The target is the type IV pilus assembly protein PilZ from Nitrobacteraceae, possibly a single domain of it.

Target sequence: MSIAASKRAIALPRFSLPKLRRSKAPAFSRRHSRHACVLIGTMKVIEIGAEFDGALLEVSRGGCTFRQASMFLLDRVNEVVLVHTEFFEIEGRIRAVRPDGYGIQFFGEIEESVVDRIVDEYGFTVADSFLAKRN

Starting minibinder: SERTLSFSAVDNGDGTLRITATLEVDGKSVTVSRDFDKSKEIIFIPPFKDEDGTPFLIAYNKNAEKSRPLAMAMTKDGEVLVSKQ

Co-folded model of the target and the binder:
């Protein structure tokens, strides 16, 4: 219901978060540095032609993590996909299904300068309201 | 320790919707907001378990040419990260 005294207010769901500070496994060996980001894109499963909206949450020259915009992720390990973003389009194979998305290994590499631009434009910063200014 | 993520939305009346996310941890809170184009669908990706400080709340405009999503994450050291504007 809209609130008459302010612009329209829309109630949104509230979530309890799991603990963020738990690493159960070391990073496995990789050829390329991985960078956190939030880059909107799509993933098309080539064999069936299905296309899914979502975001890349991690990117490197050789792969990414794609979080599909859905409540549930089907097990799609080994499926061949086309990843499309503002910066690149590349085919790859899903290697893992994790809570944060599909781990995808590209059938090639994107340029390091492309990765750098993604991180510069769609990376993270520390929140100002949590960190007090220093003299 | 208890961790709560909540969010709200306010219609600004100018074609944009302001979404506000608040992360509360042990009595401390971090609040961030971002305006979204109401003429484009806004997608919420449900929170997910985060073992290494990866993003855990994402909202974005579907089909916006240069979408600036709102995402928050917390590092192993307790820093709260937000997606760039």
């Amino acid at each position: 219901m809209s609130i008459a005294a302010s612009k329209r207010a829309i109630a949104l769901p509230r979530f309890s978060l799991p603990k963020l500070r738990r690493s159960k496994a070391p990073a496995f060996s990789r050829r390329h540095s991985r960078h956190a980001c939030v880059l909107i894109g799509t993933m098309k499963v080539i064999e069936i032609g299905a296309e899914f909206d979502g975001a890349l949450l991690e990117v490197s020259r050789g792969g990414c993590t794609f979080r599909q915009a859905s409540m549930f992720l089907l097990d799609r390990v080994n499926e061949v996909v086309l990843v499309h973003t503002e910066f690149f389009e590349i085919e790859g194979r899903i290697r893992a299904v994790r809570p944060d998305g599909y781990g995808i290994q590209f059938f090639g590499e994107i340029e390091e300068s492309v990765v750098d631009r993604i991180v510069d434009e769609y990376g993270f910063t520390v929140a100002d309201s949590f960190l007090a200014k220093r003299n | 320790s208890e961790r709560t993520l909540s969010f709200s939305a306010v219609d600004n009346g100018d074609g944009t919707l302001r979404i506000t996310a608040t992360l509360e941890v042990d009595g401390k809170s971090v609040t961030v907001s971002r305006d979204f184009d109401k003429s484009k669908e806004i997608i919420f990706i449900p929170p997910f378990k985060d073992e290494d400080g990866t993003p855990f709340l994402i909202a974005y405009n579907k089909n916006a040419e240069k979408s600036r999503p709102l995402a928050m994450a917390m590092t192993k050291d307790g820093e709260v990260l937000v997606s760039k504007q």

Nothing here was measured in an experiment: both the structures and the effects on binding are computational predictions.

The first variant is Lys49→Asp, in strand 5 of the binder, where the lysine rests against target Pro18. It is predicted to bind about as tightly as the starting design, which remains the parent. The aspartate leaves Pro18 and only grazes target Pro99 and Asp100, while binder Pro47 picks up target Leu17. The lysine's contact probably contributes little.

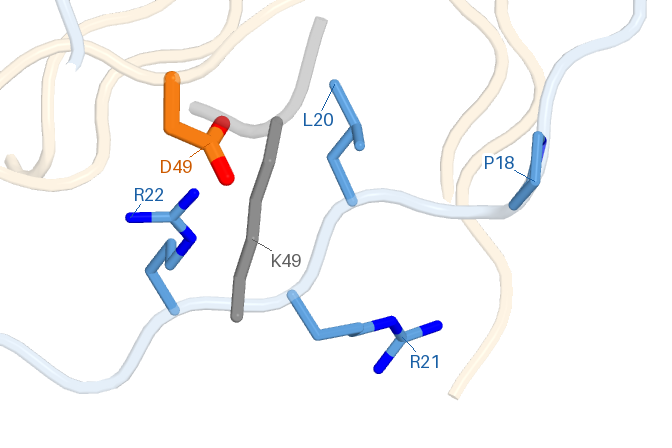
Lys49→Asp near target Pro18, Leu20, Arg21 and Arg22, with the old side chain in gray, the new one in orange and target residues in blue. Only one of the repeated predictions is pictured each time, with dashes for its possible hydrogen bonds; the text counts only contacts that most of the models share.

Ile58→Val/Arg68→Lys changes a strand 6 residue lying against target Val38 and Leu57, and a loop residue lying against target Tyr122. Predicted binding is essentially unchanged, and neither mutation is kept. The smaller valine hardly reaches its partners, while the lysine keeps Tyr122 and hydrogen-bonds to the backbone of target Glu121. A loss and a gain may cancel, or both may be minor.

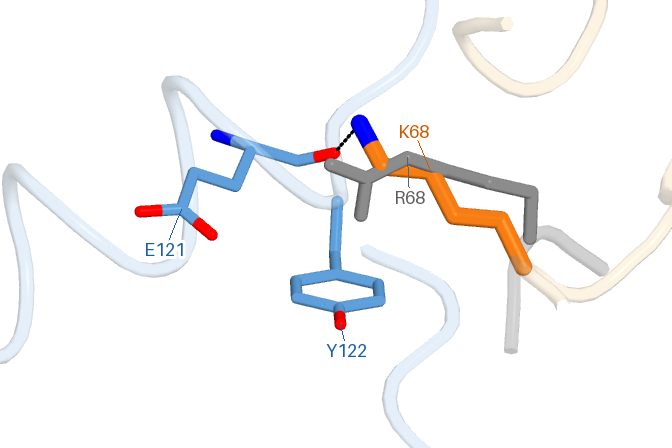
Arg68→Lys beside target Glu121 and Tyr122.

Lys76→Pro replaces a loop lysine that contacts target Arg21 and Ser23. The variant is expected to be neither a stronger nor a weaker binder, so the parent stays. Proline gives up both contacts and just brushes target Leu20, which suggests that the interface depends little on this lysine.

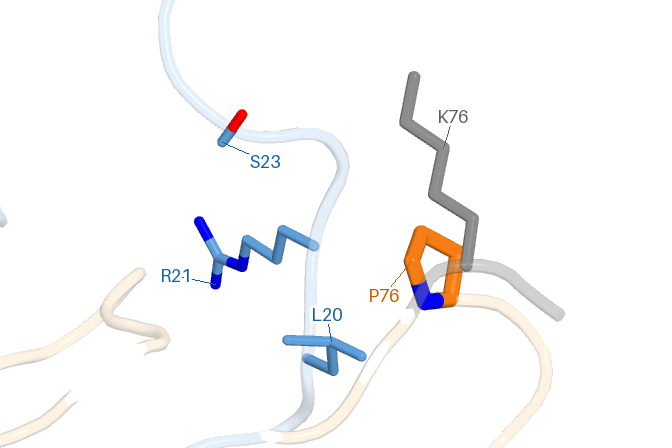
Lys76→Pro with target Leu20, Arg21 and Ser23.

In Leu17→Ala/Phe56→Glu, the binder's strand 2 leucine touches target Ile10, and its strand 6 phenylalanine has no consistent partner. This pair is predicted to bind much like the parent and is not carried forward. Neither new side chain holds a target contact, so the packing against Ile10 looks dispensable.

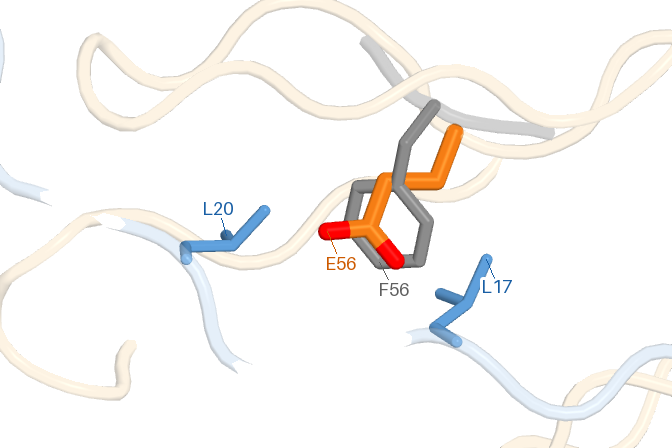
Phe56→Glu near target Leu17 and Leu20.

Lys40→Arg/Pro55→Phe alters a loop position and a strand 6 position, neither in regular contact with the target. The variant is predicted to bind more tightly and becomes the parent. Arg40 still has no partner, but Phe55 settles against target Leu17 and Pro18, and binder Leu23 and Val25 gain contact with target Phe130. An aromatic ring covering a hydrophobic stretch of target loop is a plausible explanation, although neither mutation is tested alone.

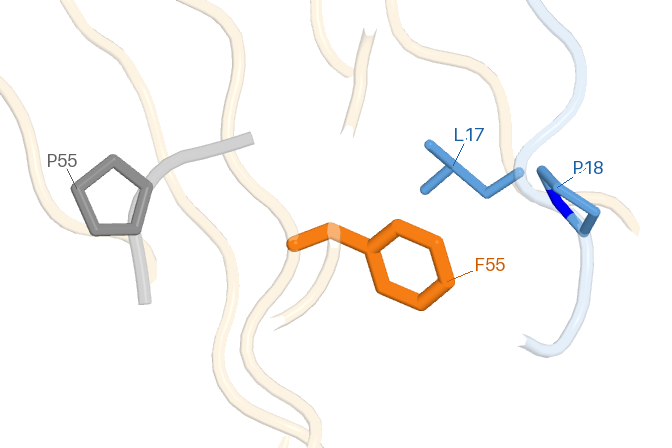
Pro55→Phe with target Leu17 and Pro18, the old binder superimposed on the new pose.

Next is Ala9→Glu/Pro46→Val. Ala9, in strand 1, pairs its backbone with target Ile10 and touches Leu12, while Pro46 sits in a loop against target Ser70 and Met71. The result is expected to be a weaker binder and is dropped. Val46 holds no contact, and the pose shifts: Glu9 pairs with target Ser6 and forms a salt bridge to Arg8, while binder Leu5 trades target Phe15 for Ile10 as its backbone partner. The slipped strand register, the lost proline packing or both could be responsible.

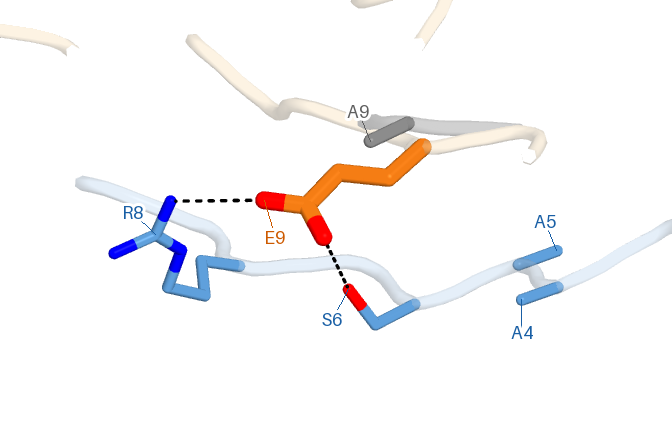
Ala9→Glu with target Ala4, Ala5, Ser6 and Arg8, the old binder superimposed on the new pose.

Gly78→Phe adds a side chain in strand 8, where the glycine makes a backbone hydrogen bond with target Phe130. This variant is predicted to bind far more weakly and is discarded. The ring reaches target Leu20 and Leu131, but the glycine's bond disappears, as do backbone bonds from binder Val80 to target Asp128 and from binder Leu5 to target Phe15. The extra bulk likely disturbs backbone pairing that is worth more than the new packing.

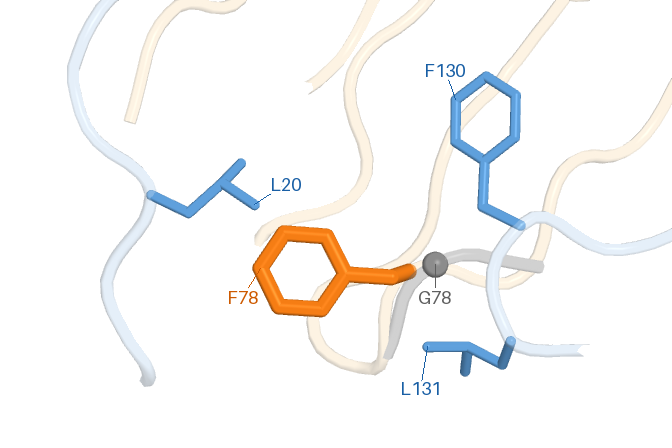
Gly78→Phe among target Leu20, Phe130 and Leu131.

Ile43→Leu swaps isomers at a strand 4 position that only skims target Ala69. Binding is predicted to be weaker, so isoleucine stays. Leucine makes a similarly faint contact with target Asp53, and the contacts do not explain the loss. One possibility is that the β-branched isoleucine supports the strand better.

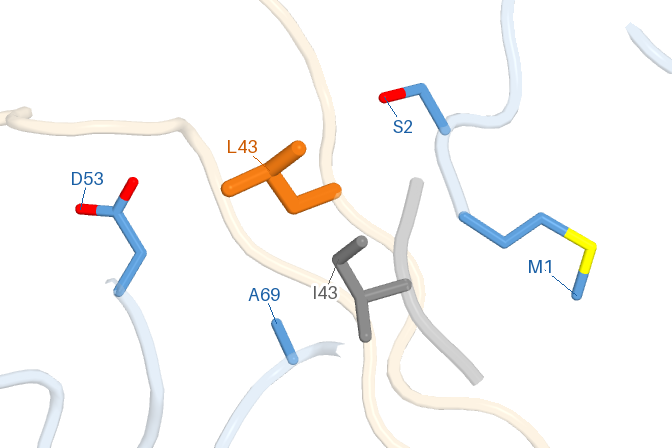
Ile43→Leu with target Met1, Ser2, Asp53 and Ala69.

Met74→Val shortens a strand 7 residue in marginal contact with target Phe130. The variant is expected to be a stronger binder and takes over as parent. Valine sits against target Leu17, and binder Arg3 regains a contact with target Leu20. A compact, strand-favoring side chain probably helps complete the hydrophobic cluster that binder Leu5 and Phe55 form around target Leu17.

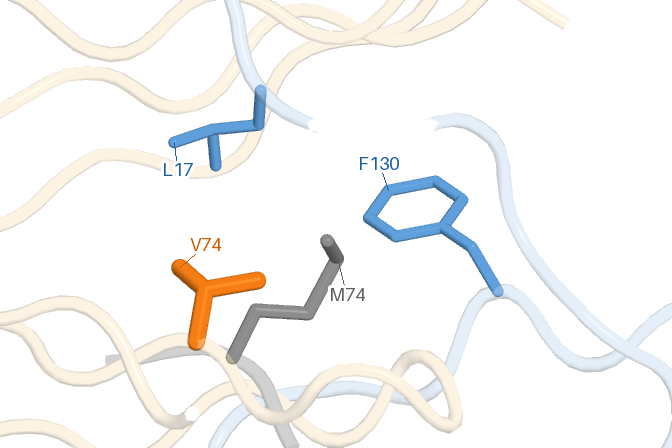
Met74→Val with target Leu17 and Phe130.

Arg3→Lys lies near the binder's N-terminus, where arginine contacts target Leu17 and Leu20 and hydrogen-bonds to the backbone at Leu17 and Pro18. Predicted binding stays level, and the parent is retained. Lysine keeps only Leu20, while binder Ala9 and Glu79 gain contacts with target Leu12 and Val126, respectively. Either those compensate or the bonds at this end of the chain matter little.

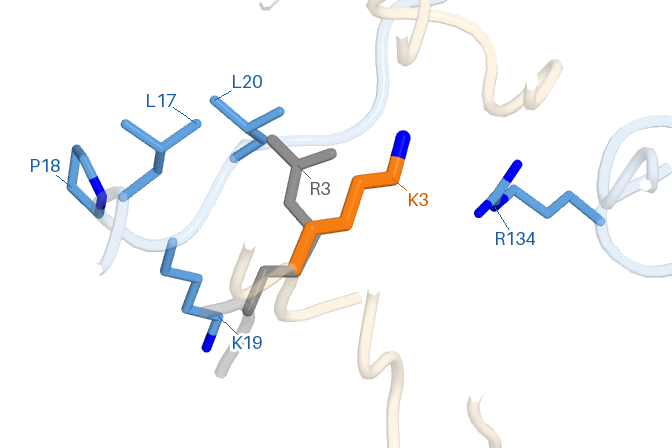
Arg3→Lys alongside target Leu17, Pro18, Lys19 and Leu20.

Asp50→Leu replaces a strand 5 aspartate that lies against target Asp100. It is predicted to bind more weakly and is not kept. Leucine still touches Asp100, and binder Ile58 moves from target Val38 to Leu57. Removing one of two neighboring acids might seem helpful, but a greasy side chain may be a poor match for this polar spot.

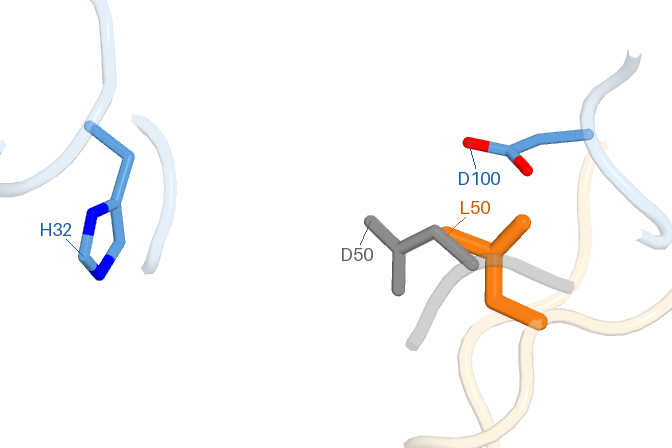
Asp50→Leu near target His32 and Asp100.

Leu5→Met/Phe48→Trp involves two separate patches. Leu5 pairs its backbone with target Phe15 and touches Leu17, while Phe48, in strand 5, nestles among target Leu57, Arg67 and Asp100. The variant is expected to be a much weaker binder, and the parent stands. Methionine preserves the leucine's contacts, whereas tryptophan loses Arg67. That hints at a poor fit for the larger ring, but the two mutations cannot be separated here.

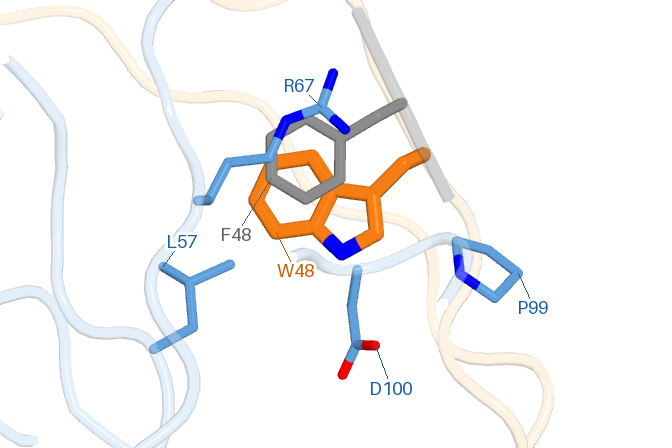
Phe48→Trp among target Leu57, Arg67, Pro99 and Asp100.

Lys49→Leu returns to a lysine that, in the current parent, only grazes target Pro99 and Asp100. No real change in binding is predicted, and lysine is retained. Leucine makes only glancing contact with those residues and target Pro18. With basic, acidic and hydrophobic side chains all faring alike, this position appears peripheral.

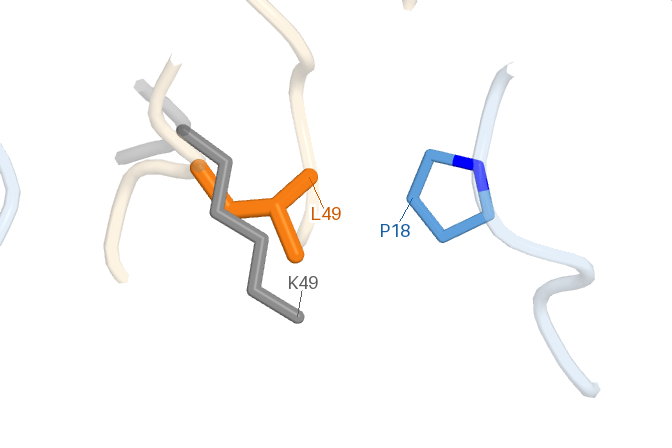
Lys49→Leu near target Pro18.

Tyr60→Arg/Ala71→Thr changes neighboring strands: Tyr60 in strand 6 covers target Ile40 and Ala69, and Ala71 in strand 7 faces target Val38 and Phe124. The pair is predicted to bind far more weakly and is rejected. The complex cannot be modelled reliably, so there are no new contacts to interpret. A charge on a hydrophobic surface, crowding at the alanine site or both may be to blame.

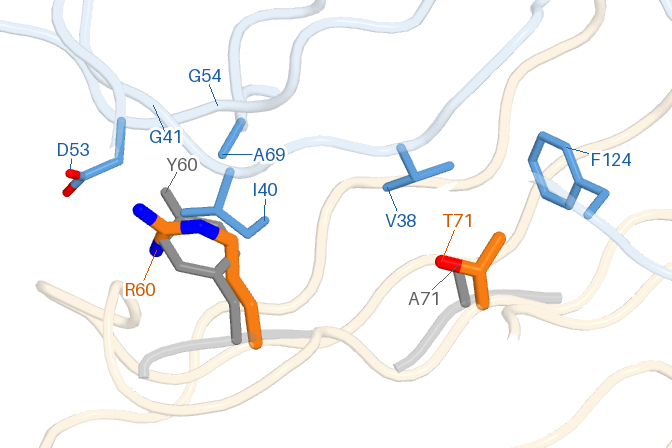
Tyr60→Arg/Ala71→Thr with target residues including Val38, Ile40, Ala69 and Phe124.

Thr31→Ser removes a methyl group from a strand 3 residue with no lasting target contact. This variant is predicted to bind more tightly and becomes the new parent. Serine does not engage the target either, so the contacts offer no explanation, and any effect is presumably indirect.

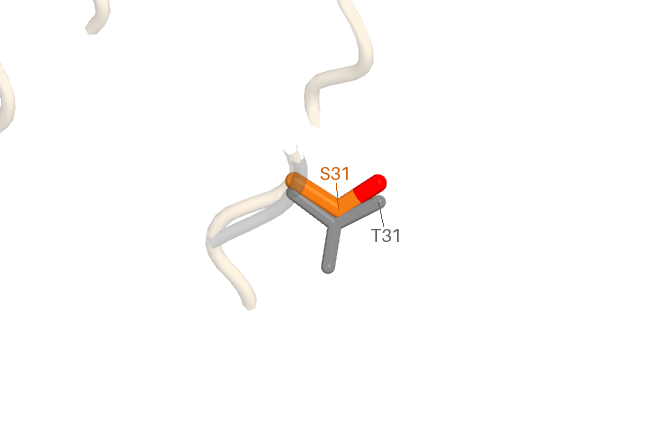
Thr31→Ser, with no target residue near enough to show.

Pro69→Leu alters a loop residue seated against target Val38, Ile40 and Tyr122. A much weaker binder is expected, so proline stays. Leucine touches the same residues, but elsewhere binder Asp52 loses its salt bridge to target Arg31 and binder Thr54 leaves target Phe28. Proline's compact shape and constrained backbone probably position the surrounding strands in a way that hydrophobicity alone cannot.

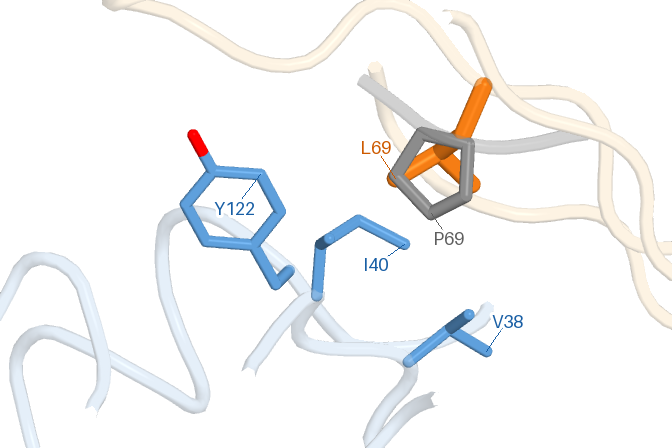
Pro69→Leu against target Val38, Ile40 and Tyr122.

Pro46→Ala changes only the loop proline that rests on target Ser70 and Met71. It is predicted to bind far more weakly and is set aside. Alanine loses both partners and scarcely reaches target Arg67, and binder Leu57 comes away from target Phe15. Valine also lost the proline's contacts in the earlier double mutant, so the ring likely provides both packing and the loop's shape.

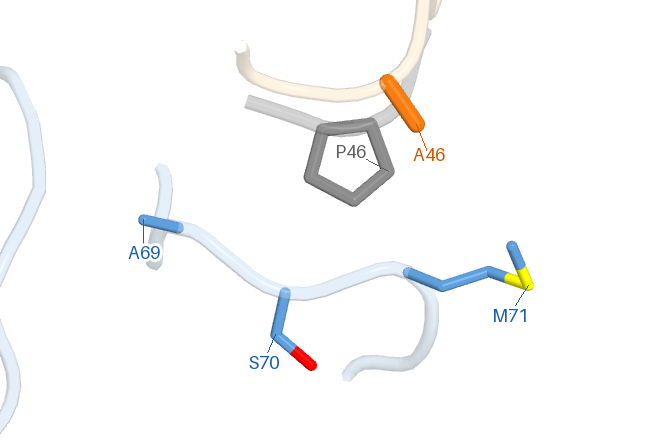
Pro46→Ala beside target Ala69, Ser70 and Met71.

Phe56→Tyr adds a hydroxyl to a strand 6 ring that, in this parent, contacts target Phe28 and Phe124. The variant is expected to bind about equally well and is not adopted. Tyrosine keeps Phe124 but loses Phe28. Glutamate was also tolerated here in an earlier pair, so the position seems permissive.

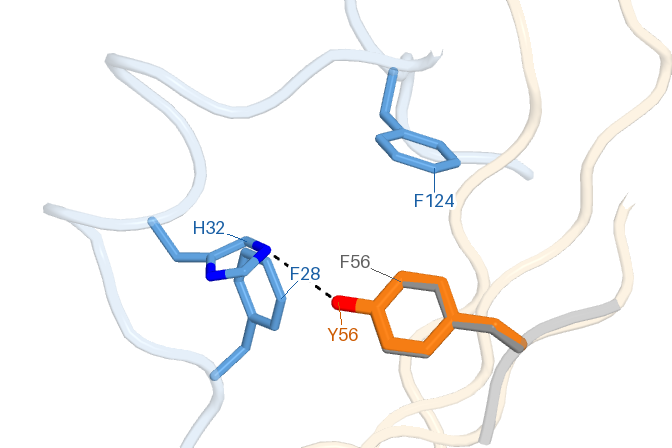
Phe56→Tyr with target Phe28, His32 and Phe124.

Lys84→Glu reverses a charge near the binder's C-terminus. The lysine lies along target Asp120, Gly123 and Thr125, hydrogen-bonds to the Asp120 backbone and pairs its own backbone with Gly123. The variant is predicted to bind more weakly, and the parent is kept. Of those contacts, only the backbone bond to Gly123 survives. Glutamate's side chain cannot donate a hydrogen bond to a carbonyl, and it may also be repelled by target Asp120 and Glu121.

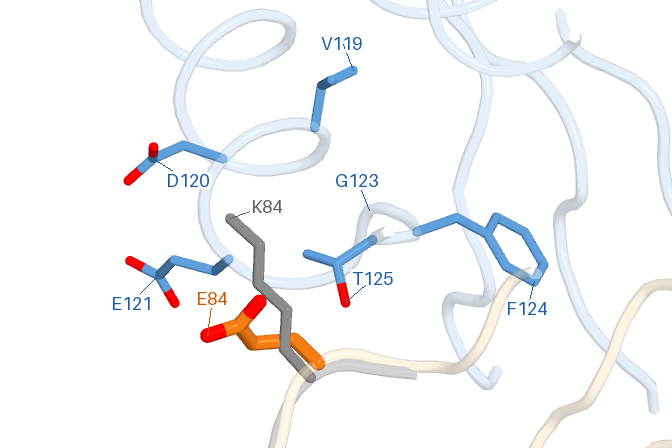
Lys84→Glu near target Asp120, Glu121, Gly123 and Thr125.

The best design overall carries Thr31→Ser/Lys40→Arg/Pro55→Phe/Met74→Val. It is predicted to bind far more tightly than the starting design, and its interface is modelled with confidence.

Final sequence: SERTLSFSAVDNGDGTLRITATLEVDGKSVSVSRDFDKSREIIFIPPFKDEDGTFFLIAYNKNAEKSRPLAMAVTKDGEVLVSKQ

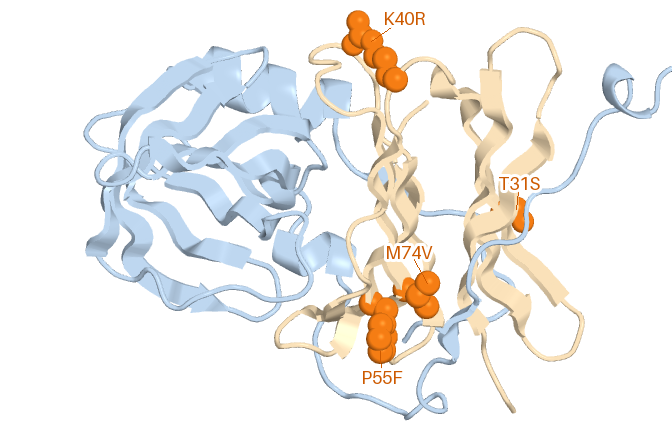
The whole final complex, with the target in pale blue, the binder in pale orange and side chains that differ from the start as orange spheres.

Against this target, the predictions favor a binder that combines backbone pairing with closely fitted hydrophobic packing. Binder residues 3 to 11 run along the target from Arg8 to Leu17, while binder Val80, Val82 and Lys84 pair with target Ala127, Thr125 and Gly123. Around target Leu17, the preferred arrangement is a nonpolar cluster of binder Leu5, a compact valine at 74 and probably an aromatic ring at 55. The models also favor proline at binder position 46, against target Ser70 and Met71, and at 69, against target Val38, Ile40 and Tyr122.

Elsewhere on the binder, the predictions support glycine at 78, isoleucine at 43, aspartate at 50, lysine at 84 and, for unclear reasons, serine at 31. Phe48, Tyr60 and Ala71 look worth preserving, though that evidence comes from double mutants. Positions 49, 56 and 76 appear to leave room for change. The things to avoid are replacing the interface prolines at 46 and 69, adding bulk where backbones meet, shifting the register of strand 1 and placing an acid beside target Asp120.